Interviewer: The target is a cupin from an Acidimicrobiaceae bacterium, possibly one domain of a larger protein: MKVSEKSADGPLVRRIEDSDEENWSNNDGLIVRWWTLLSKDRTPSSGLTAGIAEIPVDAVAPERGHSHDQNEIYFILEGEGTLHTKTGKKHVIKGDAIFLPGGEEHHITNTGLETLKLLYVFDTDSFDDVEYVPPCP

The starting design is a 65-residue minibinder: MESKEELLERALRYLEAWDEYGEEALKKYRENGLDGFIAAIARYFDFEQAPMMKAMMKKLEKYEQ

Structure prediction before any mutation:
């Protein structure tokens, strides 16, 4: 019986408890917590990389964001925020899907009263593939 | 393989497009080490870049040993 080949080909189900919590803080406080759900360097997956991020109220953020070659989606799971692009700002709320085409300058800030929780997805094998480009003056 | 100074210079060149804070970040690193550098750059990076910043700080800590 070839159990290993059949058991290895099925769908992959991931949950937050399957991932290590990671975080980044500065001297002013917590900036973000995140959990990598799918990334080829950690999970048997390819073509898409995904995770969950939690951005606390009052997390420090820059005036301008970044860009990268990969397409990206944010999906807002809880809270609300402001999406910043080169051309302006958009308010985003729970249930919103945000498509960020490759090359689009962007970032999102928590402008609500509770933690902003979102799914982020890149169309690449691993988060290590993403090269962040600073905004052009 | 990359020297500490080379790593810091590369990090600062990465920051230059965001205005003049690159010079301030290097000054704060020289004064207060990694804590000073982190404090200076915290306003330039959004949440999505946090894994990159964490990885860069981990490399710099290796050179502080």
């Amino acid at each position: 019986m070839k159990v290993s080949e059949k058991s290895a080909d099925g769908p992959l189900v991931r949950r937050i408890e399957d991932s290590d919590e990671e975080n980044w803080s500065n001297n002013d406080g917590l900036i973000v917590r995140w959990w990598t759900l799918l990334s080829k360097d950690r999970t048997p997956s390819s073509g898409l990389t995904a995770g969950i991020a939690e951005i606390p109220v009052d997390a420090v953020a820059p005036e301008r964001g970044h860009s990268h070659d990969q397409n990206e989606i944010y999906f807002i799971l809880e809270g609300e925020g402001t999406l910043h692009t080169k051309t302006g700002k958009k308010h985003v709320i729970k249930g919103d899907a945000i498509f960020l085409p490759g090359g689009e300058e962007h970032h999102i800030t928590n402008t609500g009263l509770e933690t902003l929780k979102l799914l982020y997805v890149f169309d690449t094998d691993s988060f290590d593939d993403v090269e962040y480009v600073p905004p052009c003056p | 393989m990359e020297s500490k100074e080379e790593l810091l210079e590369r990090a600062l060149r990465y920051l230059e497009a965001w205005d003049e804070y690159g010079e301030e970040a290097l000054k704060k690193y020289r004064e207060n080490g990694l804590d000073g550098f982190i404090a200076a750059i915290a306003r330039y990076f959004d949440f999505e870049q946090a894994p990159m910043m964490k990885a860069m700080m981990k490399k710099l800590e290796k050179y502080e040993q």

How does it sit on the target?

Designer: It has no position that can be trusted yet. All structures and binding changes here are computed predictions, not measurements. Each candidate is compared with the parent sequence, meaning the best design so far.

Interviewer: Does A55L, in the binder's fourth helix, improve complementarity with the target?

Designer: No, predicted binding worsens. Leucine adds hydrophobic bulk, but neither version docks reliably, so there are no contacts to explain the drop.

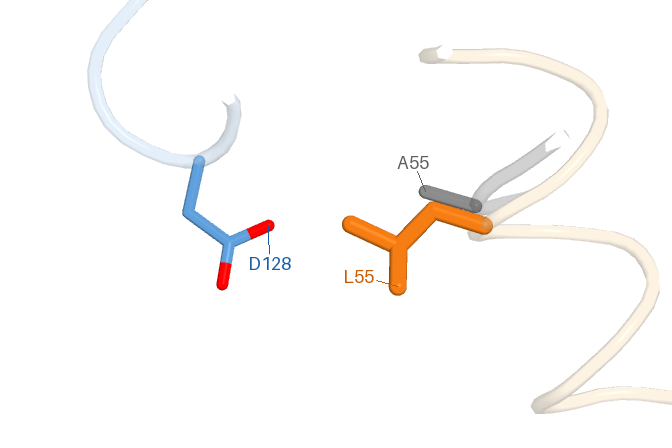
A55L near target D128, with the old binder laid onto the new pose; the old side chain is gray, the new one orange and target residues blue. Here and below, any dashes link polar atoms that lie close in one sampled model; only those that persist from model to model count as bonds in the text.

Interviewer: Is it true that R43W, in the third helix, would leave binding unaffected?

Designer: No, modelled binding drops. Trading a positive charge for a large aromatic ring leaves the placement just as uncertain, and the cause of the loss is unclear.

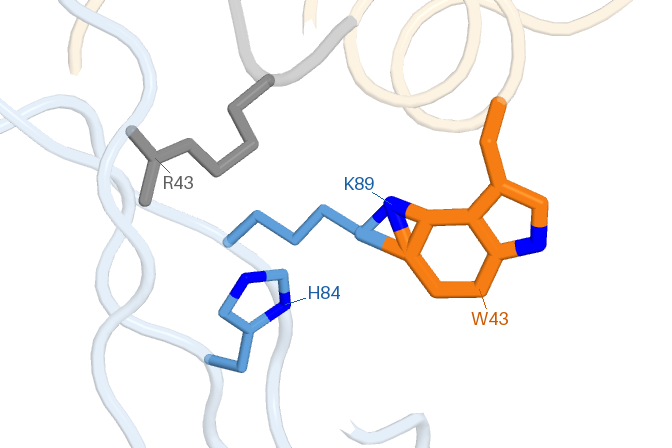
R43W with target H84 and K89, the old binder laid onto the new pose.

Interviewer: Claim: I38S/F45V/D46A/K54R and the parent sequence bind about equally. True or false?

Designer: False; the candidate is predicted to bind worse. It shrinks side chains in the third helix and the following loop, and swaps one positive residue for another in the fourth helix. No dependable pose emerges, and no single replacement can be blamed.

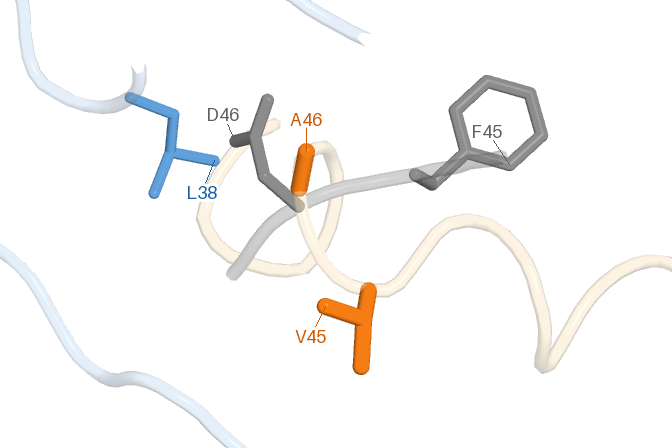
D46A and F45V with target L38, the old binder laid onto the new pose.

Interviewer: Up, down or flat: how does A17G, in the first helix, affect binding?

Designer: Flat, by prediction. The binder can now be placed, with its glycine grazing target P134 and P135, but that brings no clear gain. The parent sequence stays.

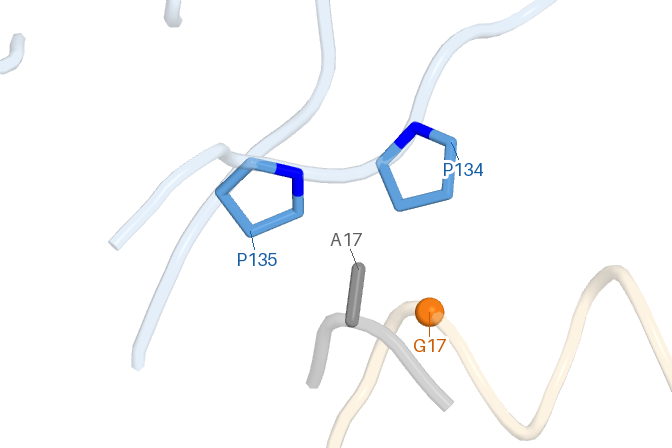
A17G beside target P134 and P135.

Interviewer: Briefly, what is the expected effect of P51M, in the fourth helix?

Designer: It is expected to enhance binding. Where the proline version has no settled position, methionine nestles against target W34, Y120 and F127. A flexible, nonpolar chain plausibly suits that aromatic patch, and removing proline may also steady the helix. This candidate becomes the parent sequence.

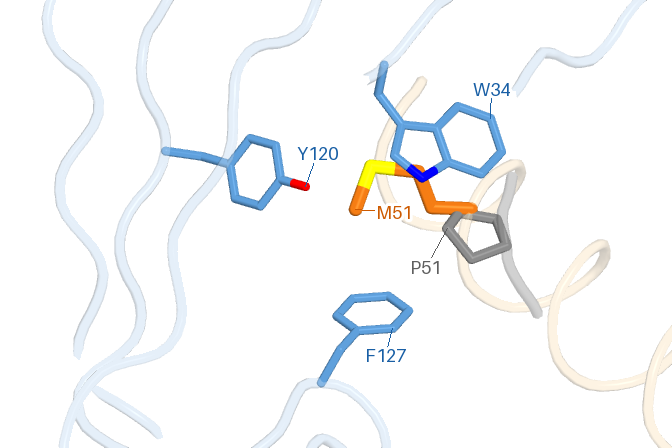
P51M with target W34, Y120 and F127.

Interviewer: Rate E48Q, in the same helix.

Designer: Harmful, the prediction says. Binder E48 hydrogen-bonds to target H66, H68, Y74, H106 and Y132. Glutamine has similar reach but no charge, and the pose becomes unreliable. I infer that this cluster favors a carboxylate, despite the negative target E72 nearby.

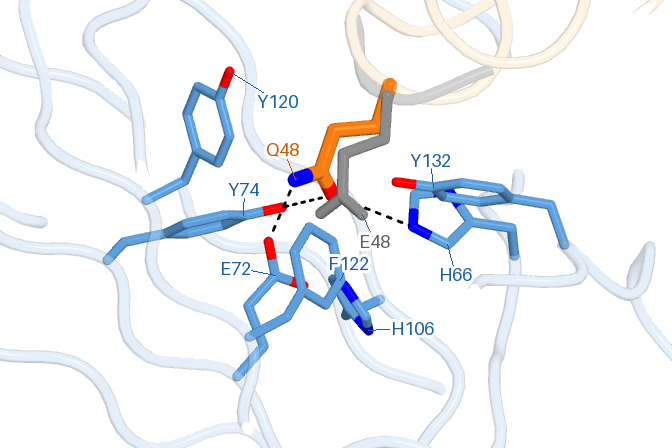
E48Q among target H66, E72, Y74, H106, Y120, F122 and Y132.

Interviewer: Does K54V, further along that helix, improve the fit?

Designer: No, computed binding is about unchanged. The lysine hydrogen-bonds to the backbone of target N23 and lies against W24 and W34. Valine loses the bond, and binder M53 loses contact with W24, but valine still meets both tryptophans. The hydrogen bond appears dispensable, though the parent sequence keeps lysine.

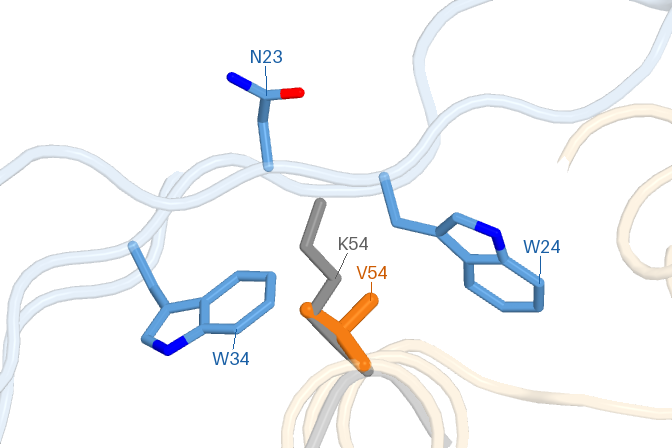
K54V with target N23, W24 and W34.

Interviewer: Would E48M leave binding unaffected?

Designer: No, predicted binding falls sharply. Methionine is long and flexible, but cannot reproduce glutamate's hydrogen bonds to the target's histidines and tyrosines. The binder no longer docks convincingly, suggesting that filling the space is not enough.

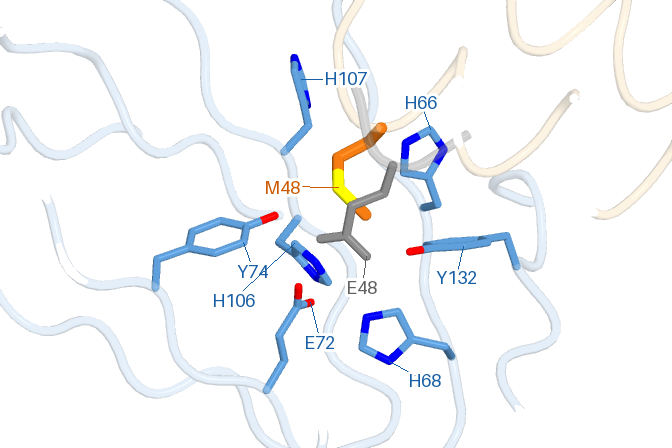
E48M among target H66, H68, E72, Y74, H106, H107 and Y132.

Interviewer: True or false: E48Y and the parent sequence bind about equally.

Designer: False; the candidate is modelled as binding far worse. Glutamate's polar network gives way to an uncertain pose. Tyrosine can hydrogen-bond, but one hydroxyl on a bulky, neutral ring is probably a poor substitute for a carboxylate.

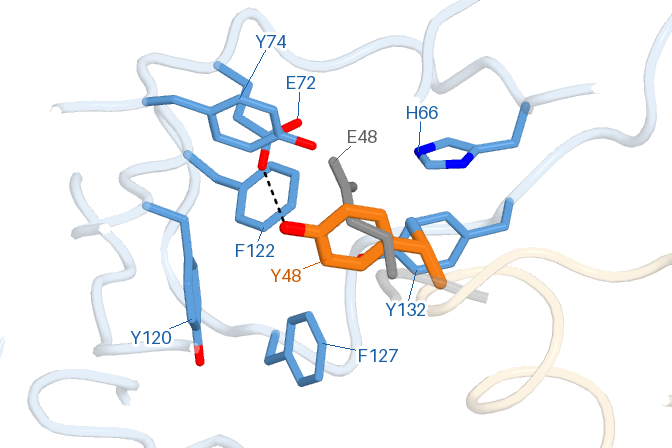
E48Y among target H66, E72, Y74, Y120, F122, F127 and Y132.

Interviewer: Up, down or flat for A39E, in the third helix?

Designer: Flat, as computed. Alanine only brushes target N27, while glutamate rests against it and forms a hydrogen bond. That bond may merely repay the cost of displacing water from both partners. The replacement is not kept.

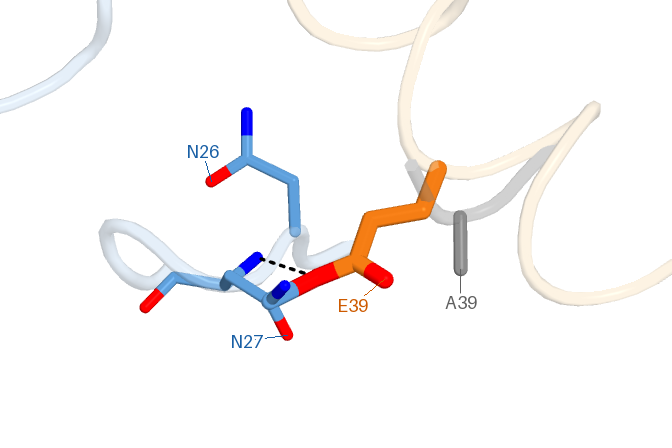
A39E beside target N26 and N27.

Interviewer: What should I expect from its neighbor, I38L?

Designer: Essentially no effect on predicted binding. Isoleucine sits against target W24, whereas leucine hardly reaches it. Binder R43 also loses a salt bridge with target D28, and binder D46 its contact with target P62. These contacts seem to count for little, and the parent sequence stands.

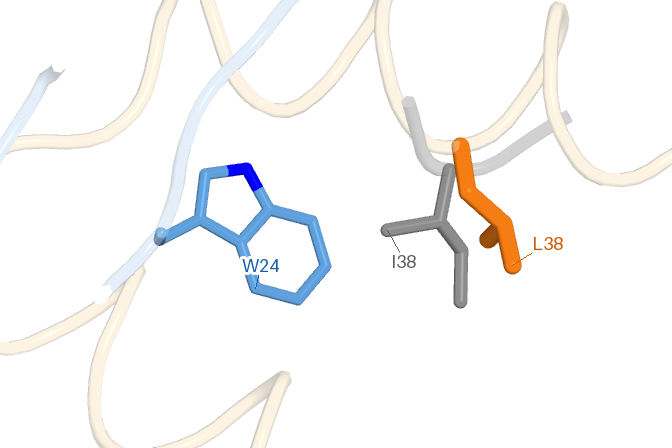
I38L beside target W24.

Interviewer: How do you rate A17G/A39E/Q49E/A50M, spanning the first, third and fourth helices?

Designer: Strongly beneficial in the prediction, and all four replacements are carried forward. Binder M50 keeps alanine's contact with target W24, extends to V32 and makes a backbone hydrogen bond to W24. Binder E49 lies against target H66 as glutamine did, G17 meets target P134 and P135 only lightly, and E39 has no lasting partner.

Elsewhere, binder A42 gains target I31 and binder F47 gains target Y120. The binder's W18, R43 and D46 lose their respective contacts with target P134, D28 and P62. Fuller hydrophobic packing is a plausible explanation, since A17G and A39E were each neutral alone, but nothing separates A50M from Q49E or from a joint effect.

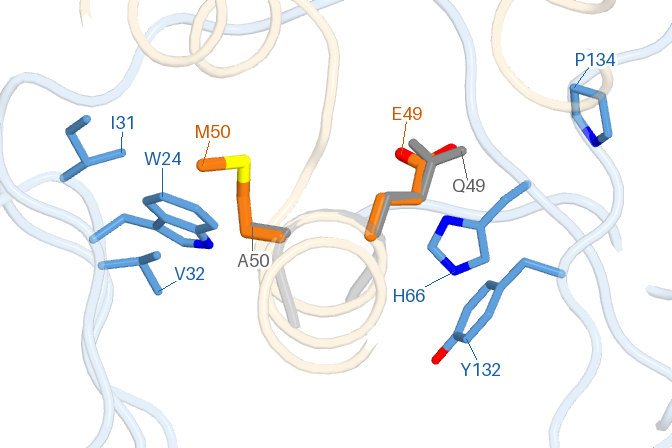
A50M and Q49E with target W24, I31, V32, H66, Y132 and P134.

Interviewer: Does M51P, restoring the original proline, improve complementarity now?

Designer: No, modelled binding worsens greatly. Without methionine against target W34, Y120 and F127, the binder loses its defined position. That supports M51 as an anchor, although proline's effect on the helix could contribute too.

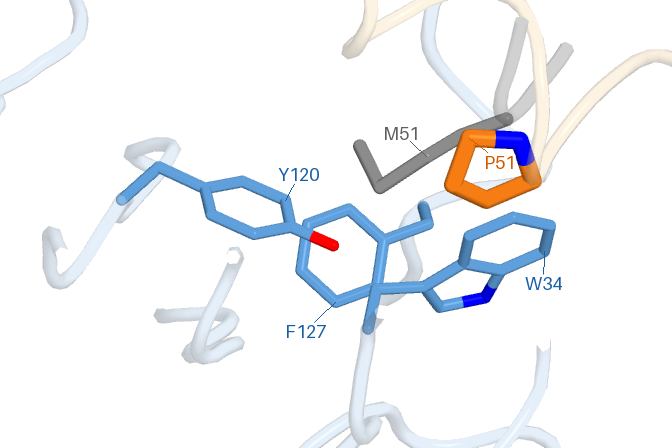
M51P with target W34, Y120 and F127.

Interviewer: Is it true that Y44F, in the third helix, would leave binding unaffected?

Designer: No, predicted binding rises substantially. Tyrosine just skims target P62, while phenylalanine settles against it. Binder G17 gains a backbone-to-backbone hydrogen bond with target C136, binder D19 also contacts C136, and binder W18 reaches target G65, though binder M53 leaves target W24. Removing the hydroxyl may let the binder seat more closely against these loops. This is the new parent sequence.

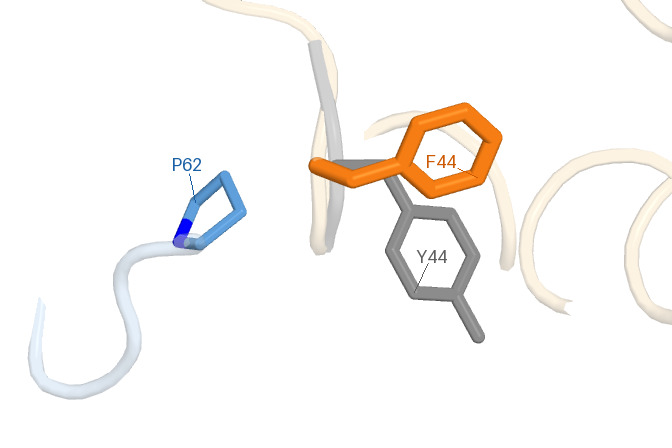
Y44F beside target P62.

Interviewer: Claim: D46V, in the loop before the fourth helix, binds about as well as the parent sequence. True or false?

Designer: False; it is predicted to bind far worse. The aspartate hydrogen-bonds to target H66 and touches H107, and with valine no trustworthy pose remains. Valine cannot make that side-chain bond, and may also distort the loop leading into binder F47 and E48.

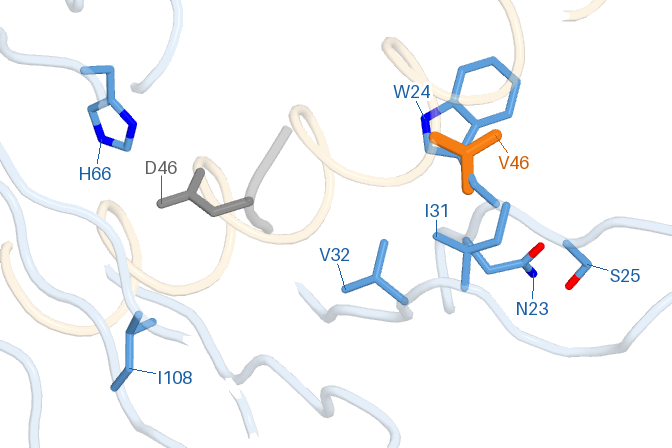
D46V laid onto the earlier design's pose, with target N23, W24, S25, I31, V32, H66 and I108.

Interviewer: Up, down or flat for E48D?

Designer: Far down, by prediction. Glutamate here hydrogen-bonds to target H68, Y74, H106 and Y132. Aspartate keeps the charge but is one carbon shorter, and the docking becomes uncertain. Taken with glutamine, methionine and tyrosine, this suggests the site needs both the carboxylate and glutamate's reach.

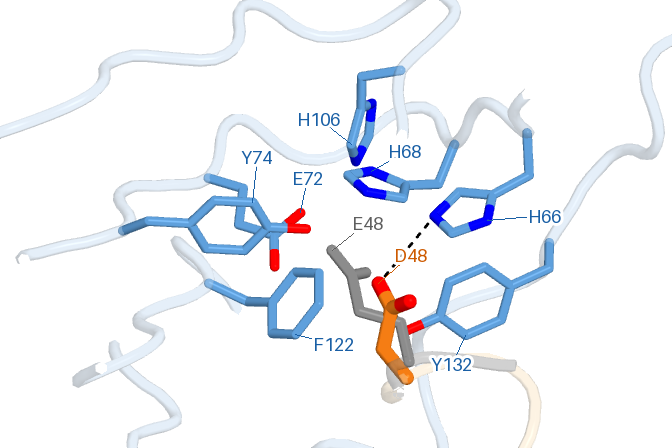
E48D among target H66, H68, E72, Y74, H106, F122 and Y132.

Interviewer: In short, what is the expected effect of M57Q, in the fourth helix?

Designer: It is expected to diminish binding greatly. Both side chains contact target W24, but a polar amide probably suits that ring less well. Binder G17 and D19 also lose target C136, and binder D46 trades its hydrogen bond to target H66 for one to the I108 backbone, while binder W18 gains target P134. The damage may come from this wider shift, since the local contact alone does not explain it.

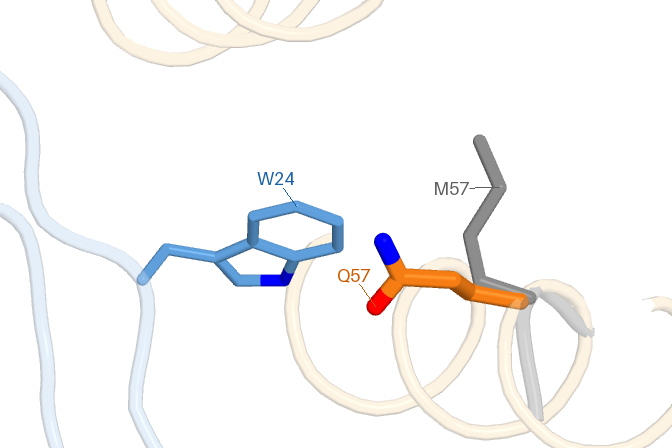
M57Q beside target W24.

Interviewer: Rate W18Y, in the first helix.

Designer: Harmful, according to the prediction. Tryptophan spans target P62, G65 and P135. Tyrosine meets P134 and P135 but misses P62 and G65, and binder D19 loses target C136. The larger ring seems better able to bridge the two target loops, so tryptophan stays.

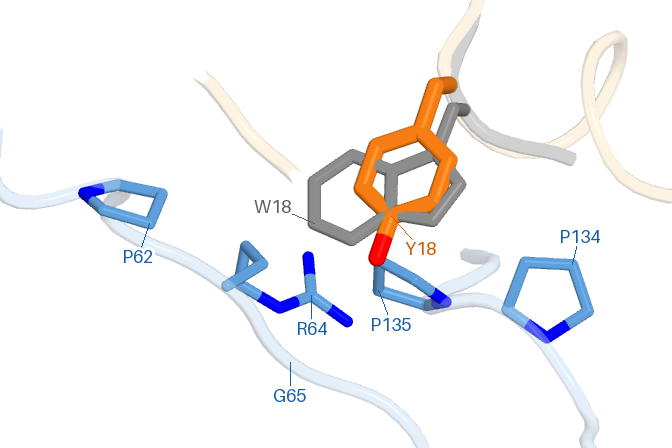
W18Y with target P62, R64, G65, P134 and P135.

Interviewer: Which design comes out best overall?

Designer: The one carrying A17G/A39E/Y44F/Q49E/A50M/P51M. It has a confidently modelled interface and far better predicted binding than the start: MESKEELLERALRYLEGWDEYGEEALKKYRENGLDGFIEAIARFFDFEEMMMMKAMMKKLEKYEQ

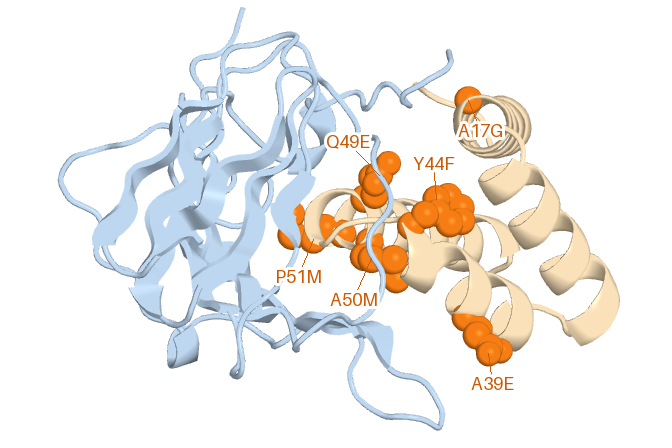
The final complex, with the target pale blue, the binder pale orange and side chains that differ from the start as orange spheres.

Interviewer: What does this target want from a binder?

Designer: The predictions favor a polar anchor flanked by hydrophobic side chains, mostly on the binder's fourth helix. Position 48 wants glutamate, reaching into the target's cluster of H66, H68, Y74, H106 and Y132, with binder D46 hydrogen-bonding to H66. Methionine at 51 suits target W34, Y120 and F127, and methionine at 57 suits W24. Binder M50 covers target W24 and V32, and binder F47 lies among target A53, I55, Y74, I108, L118 and Y120, though neither is tested alone.

Along the target's loops, the predictions favor phenylalanine at binder position 44 against P62, and tryptophan at 18 bridging P62 and P135. Binder positions 38, 39 and 54 tolerate the single replacements tried, and gaining or losing a side-chain hydrogen bond at 39 or 54 matters little. They argue against shortening or neutralizing E48, putting proline at 51 or valine at 46, shrinking the ring at 18, and adding polar groups at 44 or 57.